A nanobody against the SbsA Ig-like domain-containing protein from Myxococcia

The starting design was a 122-residue nanobody, modelled with its CDR3 loop lying across strands of the target, an SbsA Ig-like domain-containing protein from Myxococcia, and its CDR1 against a neighbouring loop. All structures, and all gains, losses and ties in binding described here, were computational estimates rather than measurements. Residues are numbered sequentially along each chain, not by an antibody scheme.

Target sequence, possibly a single domain: MKNKAIALSLLSLLSLAPACGEVAIDNPAENLLKVIRVYPALASAEAQPDVLPVIVFSAEVECANGSTNANNTTILLRAGAADGSPVEIAVNHPTVKDAQGQDQVTREAVLLQPTQNLTRGQQYWIVIAKTLTGKLDGEPTRELGSEIQSWFQVEEN

Starting nanobody: QVQLQESGGGLVQPGGSLRLSCSASGSIVRISDAGWYRQALGKQRELVANIDSDGDTKYIDSVKGRFTISRDNAKNMVYLQMNSLKPEDTAVYFCNAWLSLWYFPELKVEYWGQGTQVTVSS

Computed backbone of the complex, before any changes:
């Protein structure tokens, strides 16, 4: 019986007994990659020209560490529309402090670093490919599943 | 755009003084931890001085008592005052800083400046 890690995590939910056909393999939503937070916020118009957009996911993602538009096809910034002109960016993971005060790279967060200031009054579109996958507890997630589009406008003045 | 820019390097005689400045540009960032590194010709880059977000400082032994790191949070600036300069202090000096974002302050991003030459020659 393969009951080491599975039994510990599912003990309270599977009080009925381990029967054939009842395993959680039919619960794909639990392994779904999700976007938790986006800055700038959808439809906002207060971003400054030097903004660095941030995306937080429900799991670690593999799209970062100095990737440019040429090497990254899954998280893009575009001008004017979701299919608009590409904006040259670098993609990186930021760091956070852990409970011991040590800096740790957080692969759930992705930072978009435009190589030039964004244009005042211009709309920009964050586009995340439906094929993006993550890693949760060392295991691949399902794909994001839908293209995510989030736009913002840079402040006028 | 967000970047670090050093200034204040130059040529000075032994015993002289220089003040290096490092500016973090950008309206969205604040300096969290910062430091100065140096790299002499043919040598590896080495830490010289560090200042954390609380203002606590650390120095390598060879510069203690001669160099002082400080910061001005309102101006997003870090400084290295270098006194009693010696020929062995000749190097390219690099600013390093971890910058936090005001809209996401728990996240930090590491930046390096381009470097500024300090030459101490008799």
């Amino acid at each position: 019986m393969k009951n080491k890690a599975i039994a510990l995590s599912l003990l309270s939910l599977l009080s009925l007994a381990p029967a054939c056909g009842e395993v959680a393999i039919d619960n794909p939503a639990e392994n779904l990659l999700k976007v938790i937070r986006v800055y700038p916020a959808l439809a906002s118009a207060e971003a400054q020209p030097d903004v660095l957009p941030v995306i937080v996911f429900s799991a670690e993602v593999e799209c970062a560490n100095g990737s440019t538009n040429a090497n990254n096809t899954t998280i893009l910034l575009r001008a004017g529309a979701a299919d608009g002109s590409p904006v040259e960016i670098a993609v990186n993971h930021p760091t956070v402090k852990d409970a011991q005060g040590q800096d740790q790279v957080t692969r759930e967060a992705v930072l978009l670093q435009p190589t030039q200031n964004l244009t005042r009054g211009q709309q920009y579109w964050i586009v995340i490919a439906k094929t993006l996958t993550g890693k949760l507890d060392g295991e691949p997630t399902r794909e994001l599943g839908s293209e995510i589009q989030s736009w913002f406008q840079v402040e006028e003045n | 755009q967000v970047q670090l820019q050093e200034s204040g390097g130059g040529l000075v005689q032994p015993g002289g003084s220089l003040r290096l400045s490092c500016s973090a540009s950008g309206s969205i960032v604040r300096i969290s931890d910062a430091g100065w590194y140096r790299q002499a010709l043919g040598k590896q880059r080495e830490l010289v001085a560090n200042i954390d977000s609380d203002g606590d400082t650390k120095y390598i032994d060879s510069v203690k008592g001669r160099f002082t790191i400080s910061r001005d949070n309102a101006k997003n600036m870090v400084y290295l005052q270098m006194n009693s300069l010696k020929p062995e202090d000749t190097a390219v000096y690099f600013c390093n800083a971890w910058l936090s974002l005001w809209y996401f302050p728990e996240l930090k991003v590491e930046y390096w400046g381009q470097g500024t030459q300090v030459t101490v020659s008799s």

In CDR1, Ser27 and Ile28 met the target loop containing Gln48 and Asp50. In CDR3, Tyr103, Phe104, Leu107 and Val109 covered a largely nonpolar surface that included target Tyr39, Val51, Val54, Pro94 and Leu111, while Lys108 paired backbone to backbone with target Thr95. Each mutant was made from, and compared with, the best design so far, called the working design.

The first mutant combined Tyr103 to Phe with Leu107 to Ile, both in CDR3, and was predicted to bind far more weakly. Tyr103 had rested on target Tyr39 and Val51 and hydrogen-bonded to the backbone of target Leu52, while Leu107 had covered target Val54 and Pro94. The edits removed a hydroxyl and moved a side-chain branch, but the mutant had no reliable pose from which to apportion blame.

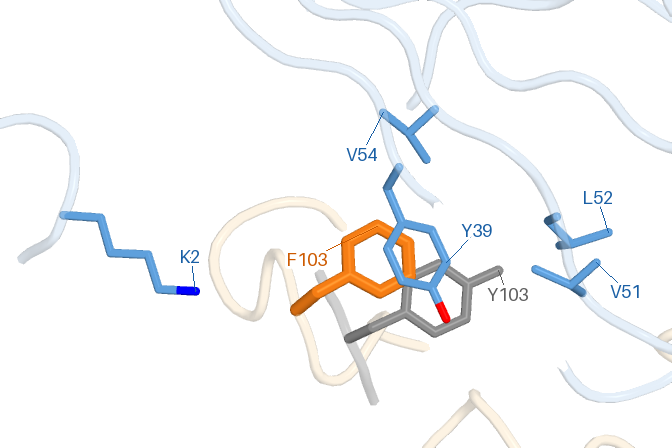
Tyr103 to Phe near target Tyr39, Val51 and Leu52, with the old side chain gray, the new one orange and target residues blue. Each close-up shows one of several predicted models, with close polar atoms joined by dashes; the text goes by what most predictions agree on, which may be fewer bonds.

With Ile28 to Thr in CDR1, predicted binding was stronger. Isoleucine had lain against target Asp50, Val51 and Leu52. Threonine concentrated on Asp50, hydrogen-bonding to both its side chain and its backbone, and binder Leu101 picked up Leu52. Threonine keeps isoleucine's branched shape but adds a hydroxyl, which probably suited this acidic neighbour better. The edit entered the working design.

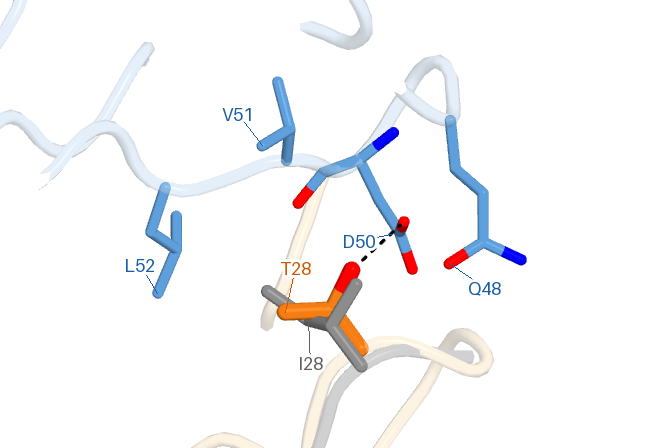
Ile28 to Thr beside target Asp50, Val51 and Leu52.

Pairing Gly26 to Asn in CDR1 with Glu106 to Ala in CDR3 left predicted binding about the same. Asn26 hydrogen-bonded to the backbone of target Asp50, which glycine had only grazed, while Ala106 gave up glutamate's contact with target Leu16. The binder also lost backbone hydrogen bonds from Thr28 to Asp50 and from Gln1 to target Asn117, so gains and losses may have cancelled. Neither edit was kept.

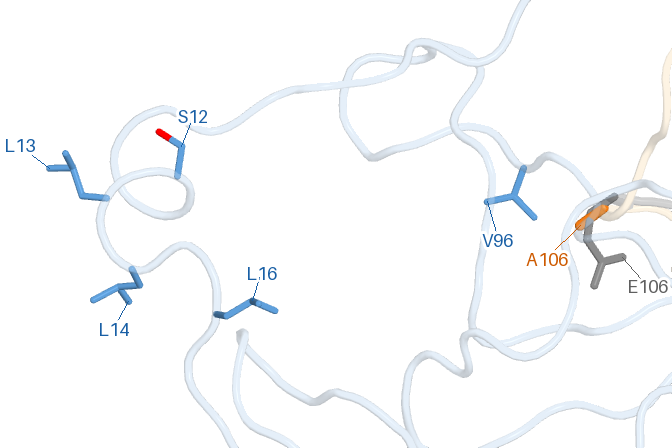
Glu106 to Ala, with target Leu13, Leu14, Leu16 and Val96.

A mutant carrying Tyr103 to Met and Glu106 to Met was predicted to bind much more weakly. Met103 still reached target Tyr39 but lost Val51 and the hydrogen bond to Leu52, and Met106 left target Leu16. CDR1 also lost hydrogen bonds to target Gln48 and Asp50. A flexible chain without a hydroxyl plausibly made a poor substitute for tyrosine, although either edit could have contributed.

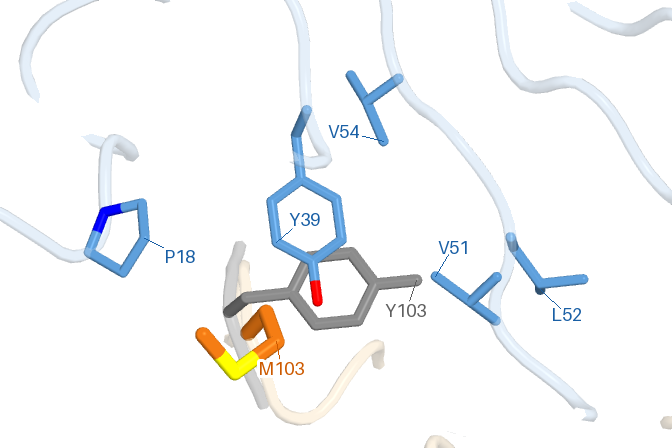
Tyr103 to Met near target Tyr39, Val51 and Leu52.

Gly55 to Ser in CDR2, together with Trp98 to Phe in CDR3, gave stronger predicted binding. Position 55 had no lasting contact with the target in either form. Trp98 had leaned on target Thr95, whereas the smaller Phe98 leaned on target Asp103. Binder Asp33 gained a salt bridge to target Lys97, and binder Lys108 no longer sat close to that like charge. Better charge pairing may explain the gain, which could not be assigned to one edit. Both were carried forward.

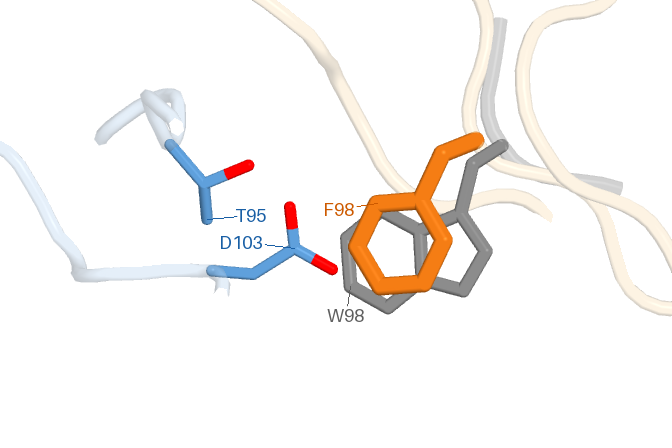
Trp98 to Phe, with target Thr95 and Asp103.

Predicted binding was far weaker for Asp33 to Glu in CDR1 combined with Phe104 to Lys in CDR3. Asp33 had held the salt bridge to target Lys97, and Phe104 had covered target Arg37, Val54 and Val56. Lysine would bring a positive charge to those valines and that arginine, a likely mismatch, but the model found no dependable pose, and the longer acid at 33 may also have mattered.

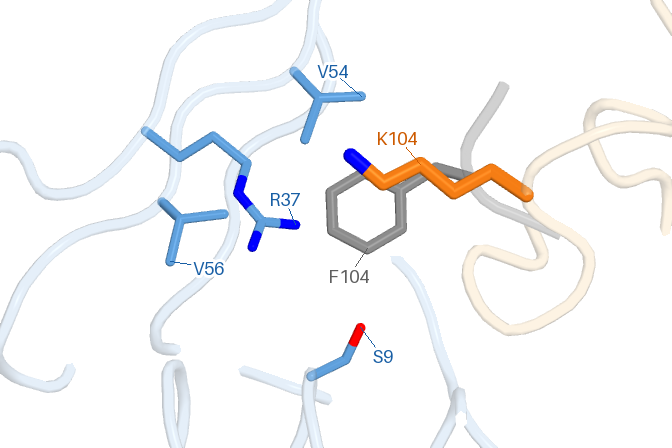
Phe104 to Lys, laid onto the earlier design's pose, with target Arg37, Val54 and Val56.

Asp56 to Asn in CDR2 made no appreciable difference to predicted binding. Neither residue held a steady contact with the target, so removing the charge here probably mattered little. The working design kept Asp56.

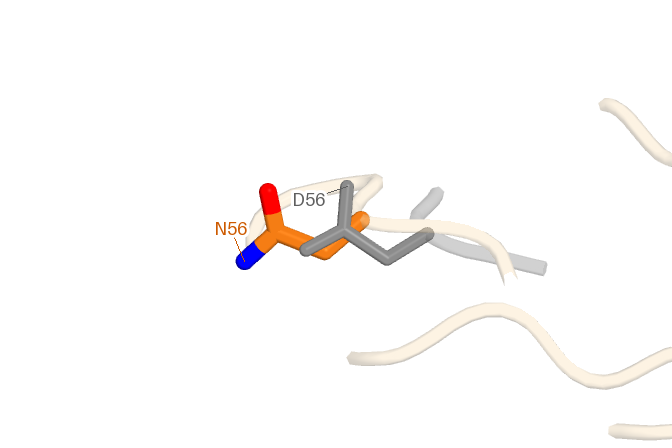
Asp56 to Asn, with no target residue near enough to draw.

The Tyr103 to Lys mutant was predicted to bind far more weakly. It yielded no trustworthy pose, so its contacts could not be read. Lysine presumably could not replace a flat ring against target Tyr39 and Val51 while also placing a hydrogen bond on the Leu52 backbone.

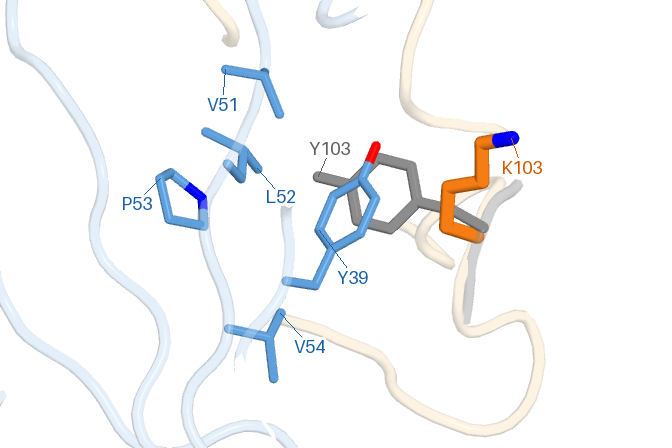
Tyr103 to Lys near target Tyr39, Val51 and Leu52.

When Val29 to Met in CDR1 accompanied Phe98 to Ile, predicted binding was weaker. Position 29 only brushed target Leu52 before and after, while Ile98 scarcely reached target Asp103, on which phenylalanine had rested. Binder Val2 also lost Leu52, and Thr28 lost its backbone hydrogen bond to target Asp50. The shorter side chain at 98 may have filled its space less well, though it was not tested alone.

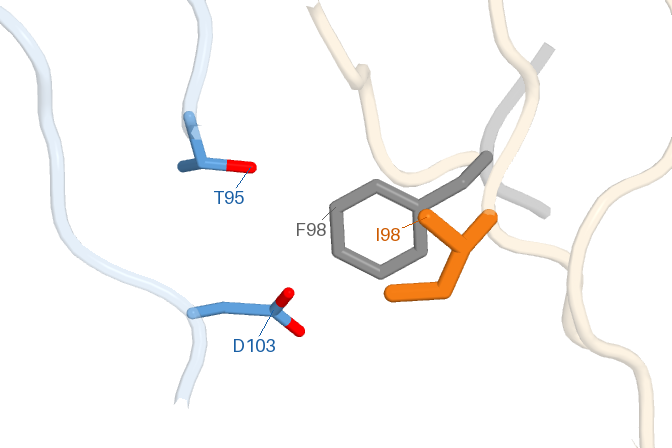
Phe98 to Ile, with target Thr95 and Asp103.

Asp33 to Val also led to weaker predicted binding. Aspartate had sat near the like-charged target Asp103 while pairing with target Lys97, and valine made no steady contact at all. The salt bridge was apparently worth more than relief from that repulsion.

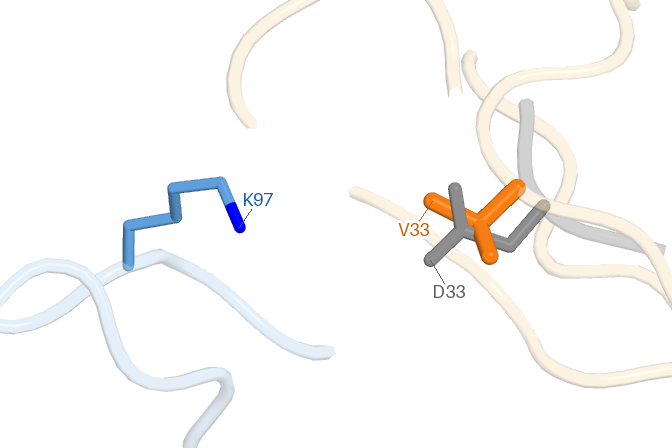
Asp33 to Val beside target Lys97.

With Leu107 to Trp, the nanobody was predicted to bind more weakly. Tryptophan kept leucine's contacts with target Val54 and Pro94 and added Val56, Val96 and Ala109. These contacts did not explain the loss. The bulky ring may have strained the loop, and touching more of the target was evidently no guarantee of improvement.

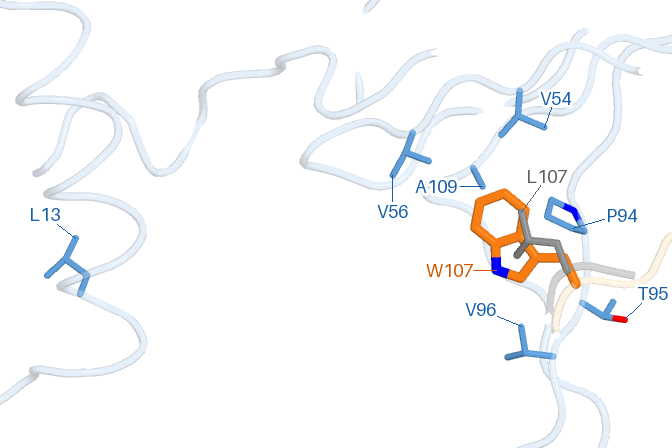
Leu107 to Trp among target Val54, Val56, Pro94, Val96 and Ala109.

Combining Asp33 to Thr with Tyr103 to Leu made predicted binding much weaker. No reliable pose emerged. The edits removed both the charge that had paired with target Lys97 and the hydroxyl-bearing ring that had met target Tyr39, Val51 and Leu52, so both probably cost something.

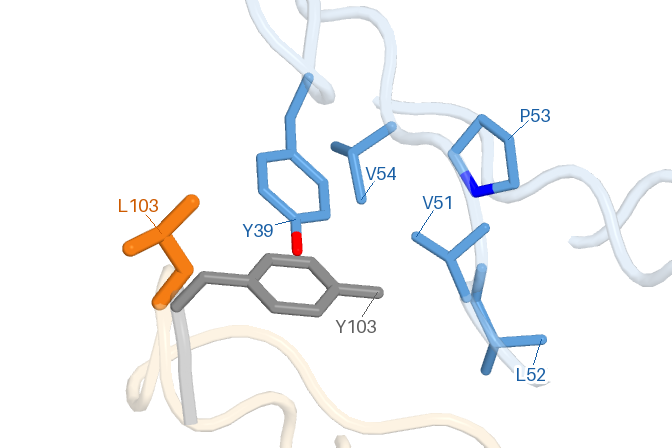
Tyr103 to Leu near target Tyr39, Val51 and Leu52.

The mutant with Ser27 to Val in CDR1 and Trp102 to Tyr in CDR3 was predicted to bind more tightly. Val27 exchanged serine's hydrogen bond to target Gln48 for packing against it, and kept the backbone hydrogen bond to target Asp50. Tyr102, like tryptophan, only skimmed target Tyr39 and Gln48, and binder Thr28 lost its bond to the Asp50 backbone. The contacts offered no clear reason for the gain. Both edits joined the working design.

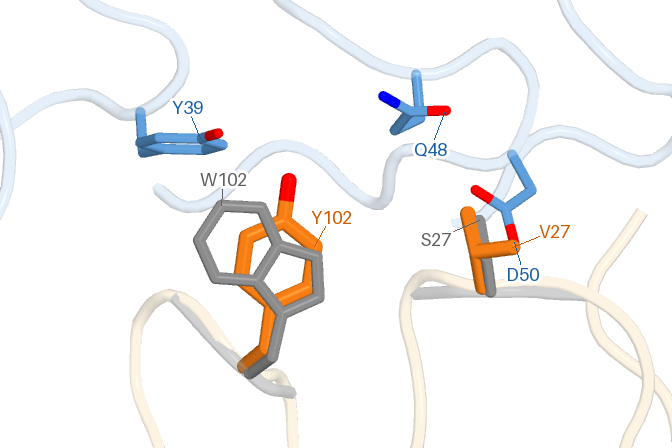
Ser27 to Val and Trp102 to Tyr, with target Tyr39, Gln48 and Asp50.

Lys108 to Ser in CDR3 strengthened predicted binding. Serine preserved the backbone pairing with target Thr95 and added further hydrogen bonding to it through the backbone. A small, neutral residue may have let the chains settle together better than a long, positive one in the vicinity of target Lys97. Ser108 was retained.

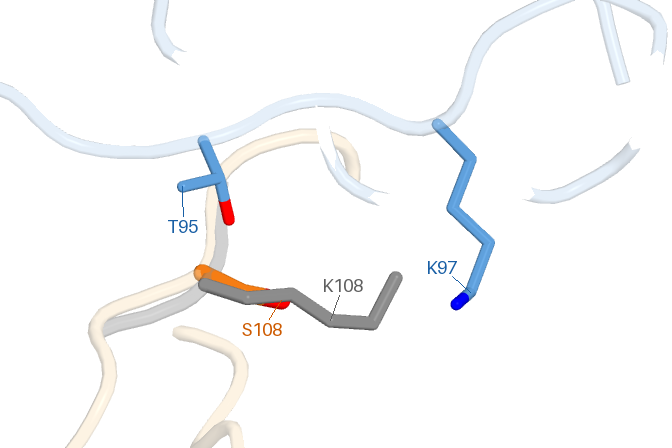
Lys108 to Ser, with target Thr95 and Lys97.

For Asp33 to Gly with Tyr103 to Phe, predicted binding was far weaker. Glycine gave up the salt bridge to target Lys97. Phe103 stayed on target Tyr39 but lost Val51 and the hydrogen bond to Leu52. A new contact between binder Leu101 and target Leu111 apparently did not make up for these losses.

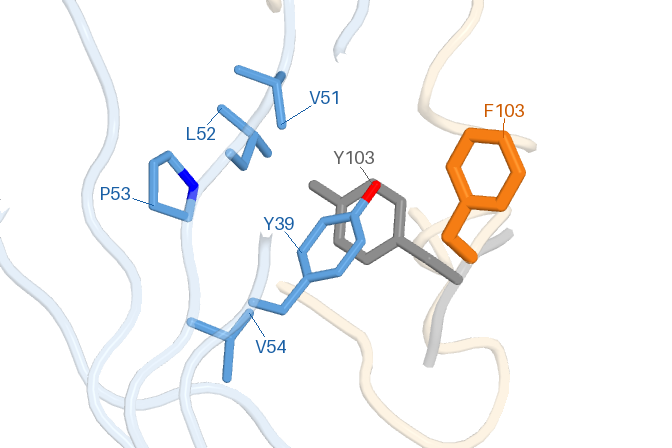
Tyr103 to Phe near target Tyr39, Val51 and Leu52.

Tyr103 to Arg was predicted to make the nanobody bind much more weakly. Arginine touched target Tyr39 but neither packed on Val51 nor bonded to the Leu52 backbone. Although it can donate hydrogen bonds, its shape and charge seemed ill suited to this mostly nonpolar site.

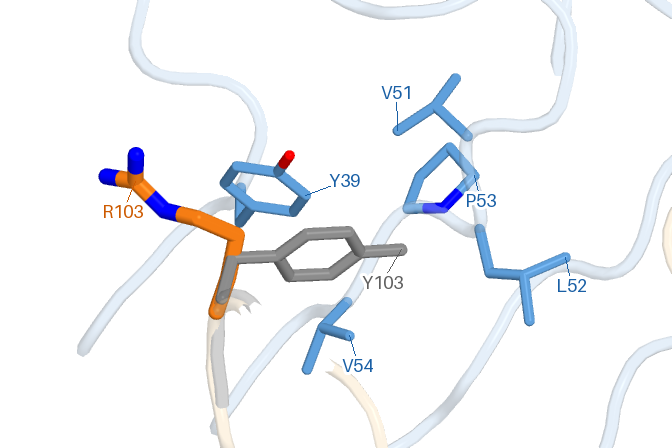
Tyr103 to Arg near target Tyr39, Val51 and Leu52.

After Ser108 to Thr, predicted binding was essentially unchanged. Threonine kept the backbone bonds to target Thr95 and added side-chain hydrogen bonds to Thr95 and target Asp103. Such bonds often just replace bonds to water, which may be why they brought no advantage. The working design kept serine.

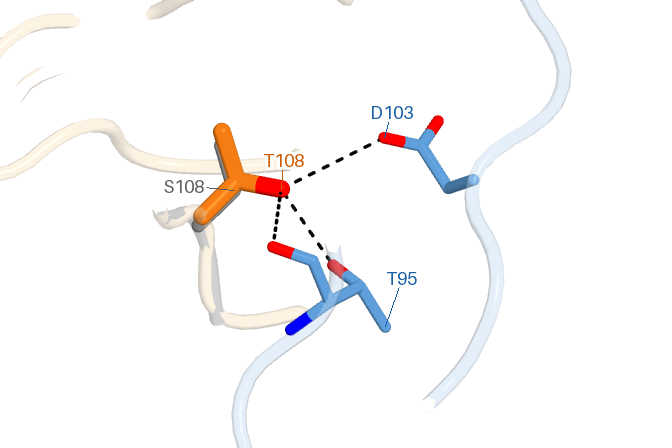
Ser108 to Thr, with target Thr95 and Asp103.

Tyr103 to Phe on its own gave weaker predicted binding. The ring remained on target Tyr39, but the Val51 contact and the Leu52 hydrogen bond disappeared, and binder Leu101 moved from target Leu52 to Leu111. Since only the hydroxyl had been removed, it probably helped seat the ring. The drop was smaller than when Asp33 to Gly came with it on the same working design, supporting a separate contribution from Asp33.

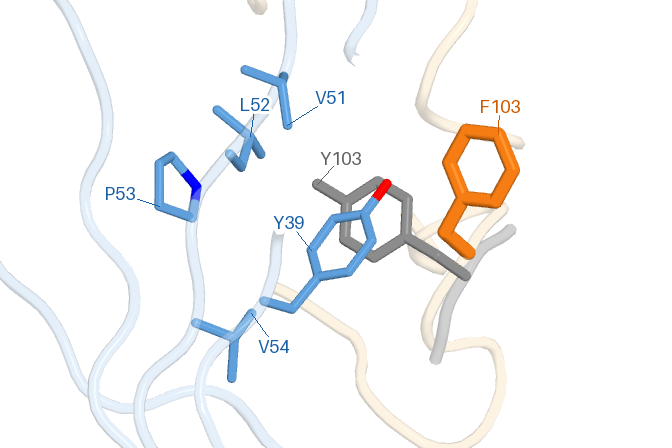
Tyr103 to Phe, with target Tyr39, Val51, Leu52 and Val54.

The best design overall carried Ser27 to Val, Ile28 to Thr, Gly55 to Ser, Trp98 to Phe, Trp102 to Tyr and Lys108 to Ser. It was predicted to bind far more tightly than the starting design, and its interface was modelled with confidence.

Final nanobody: QVQLQESGGGLVQPGGSLRLSCSASGVTVRISDAGWYRQALGKQRELVANIDSDSDTKYIDSVKGRFTISRDNAKNMVYLQMNSLKPEDTAVYFCNAFLSLYYFPELSVEYWGQGTQVTVSS

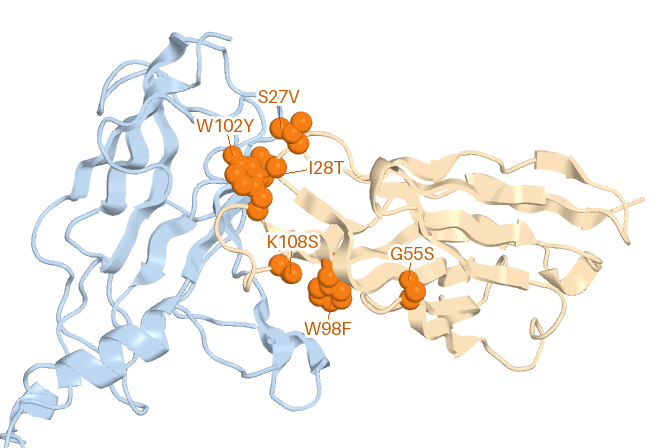
The whole final complex, with the target pale blue, the binder pale orange and side chains that differ from the start as orange spheres.

For this target, the predictions most clearly favored tyrosine at binder position 103, with its ring on target Tyr39 and Val51 and its hydroxyl on the Leu52 backbone. Around it they favored nonpolar cover for target Val54 and Pro94, supplied by Phe104 and a moderately sized Leu107, though position 104 was never varied alone. At the polar edges they favored threonine at 28 for target Asp50, aspartate at 33 for target Lys97, and serine or threonine at 108 alongside target Thr95. Val27, Ser55, Phe98 and Tyr102 were supported only as members of paired edits. The predictions argued against any tested replacement of Tyr103, especially a positive one, and against losing the charge at 33, enlarging 107 to tryptophan or keeping lysine at 108.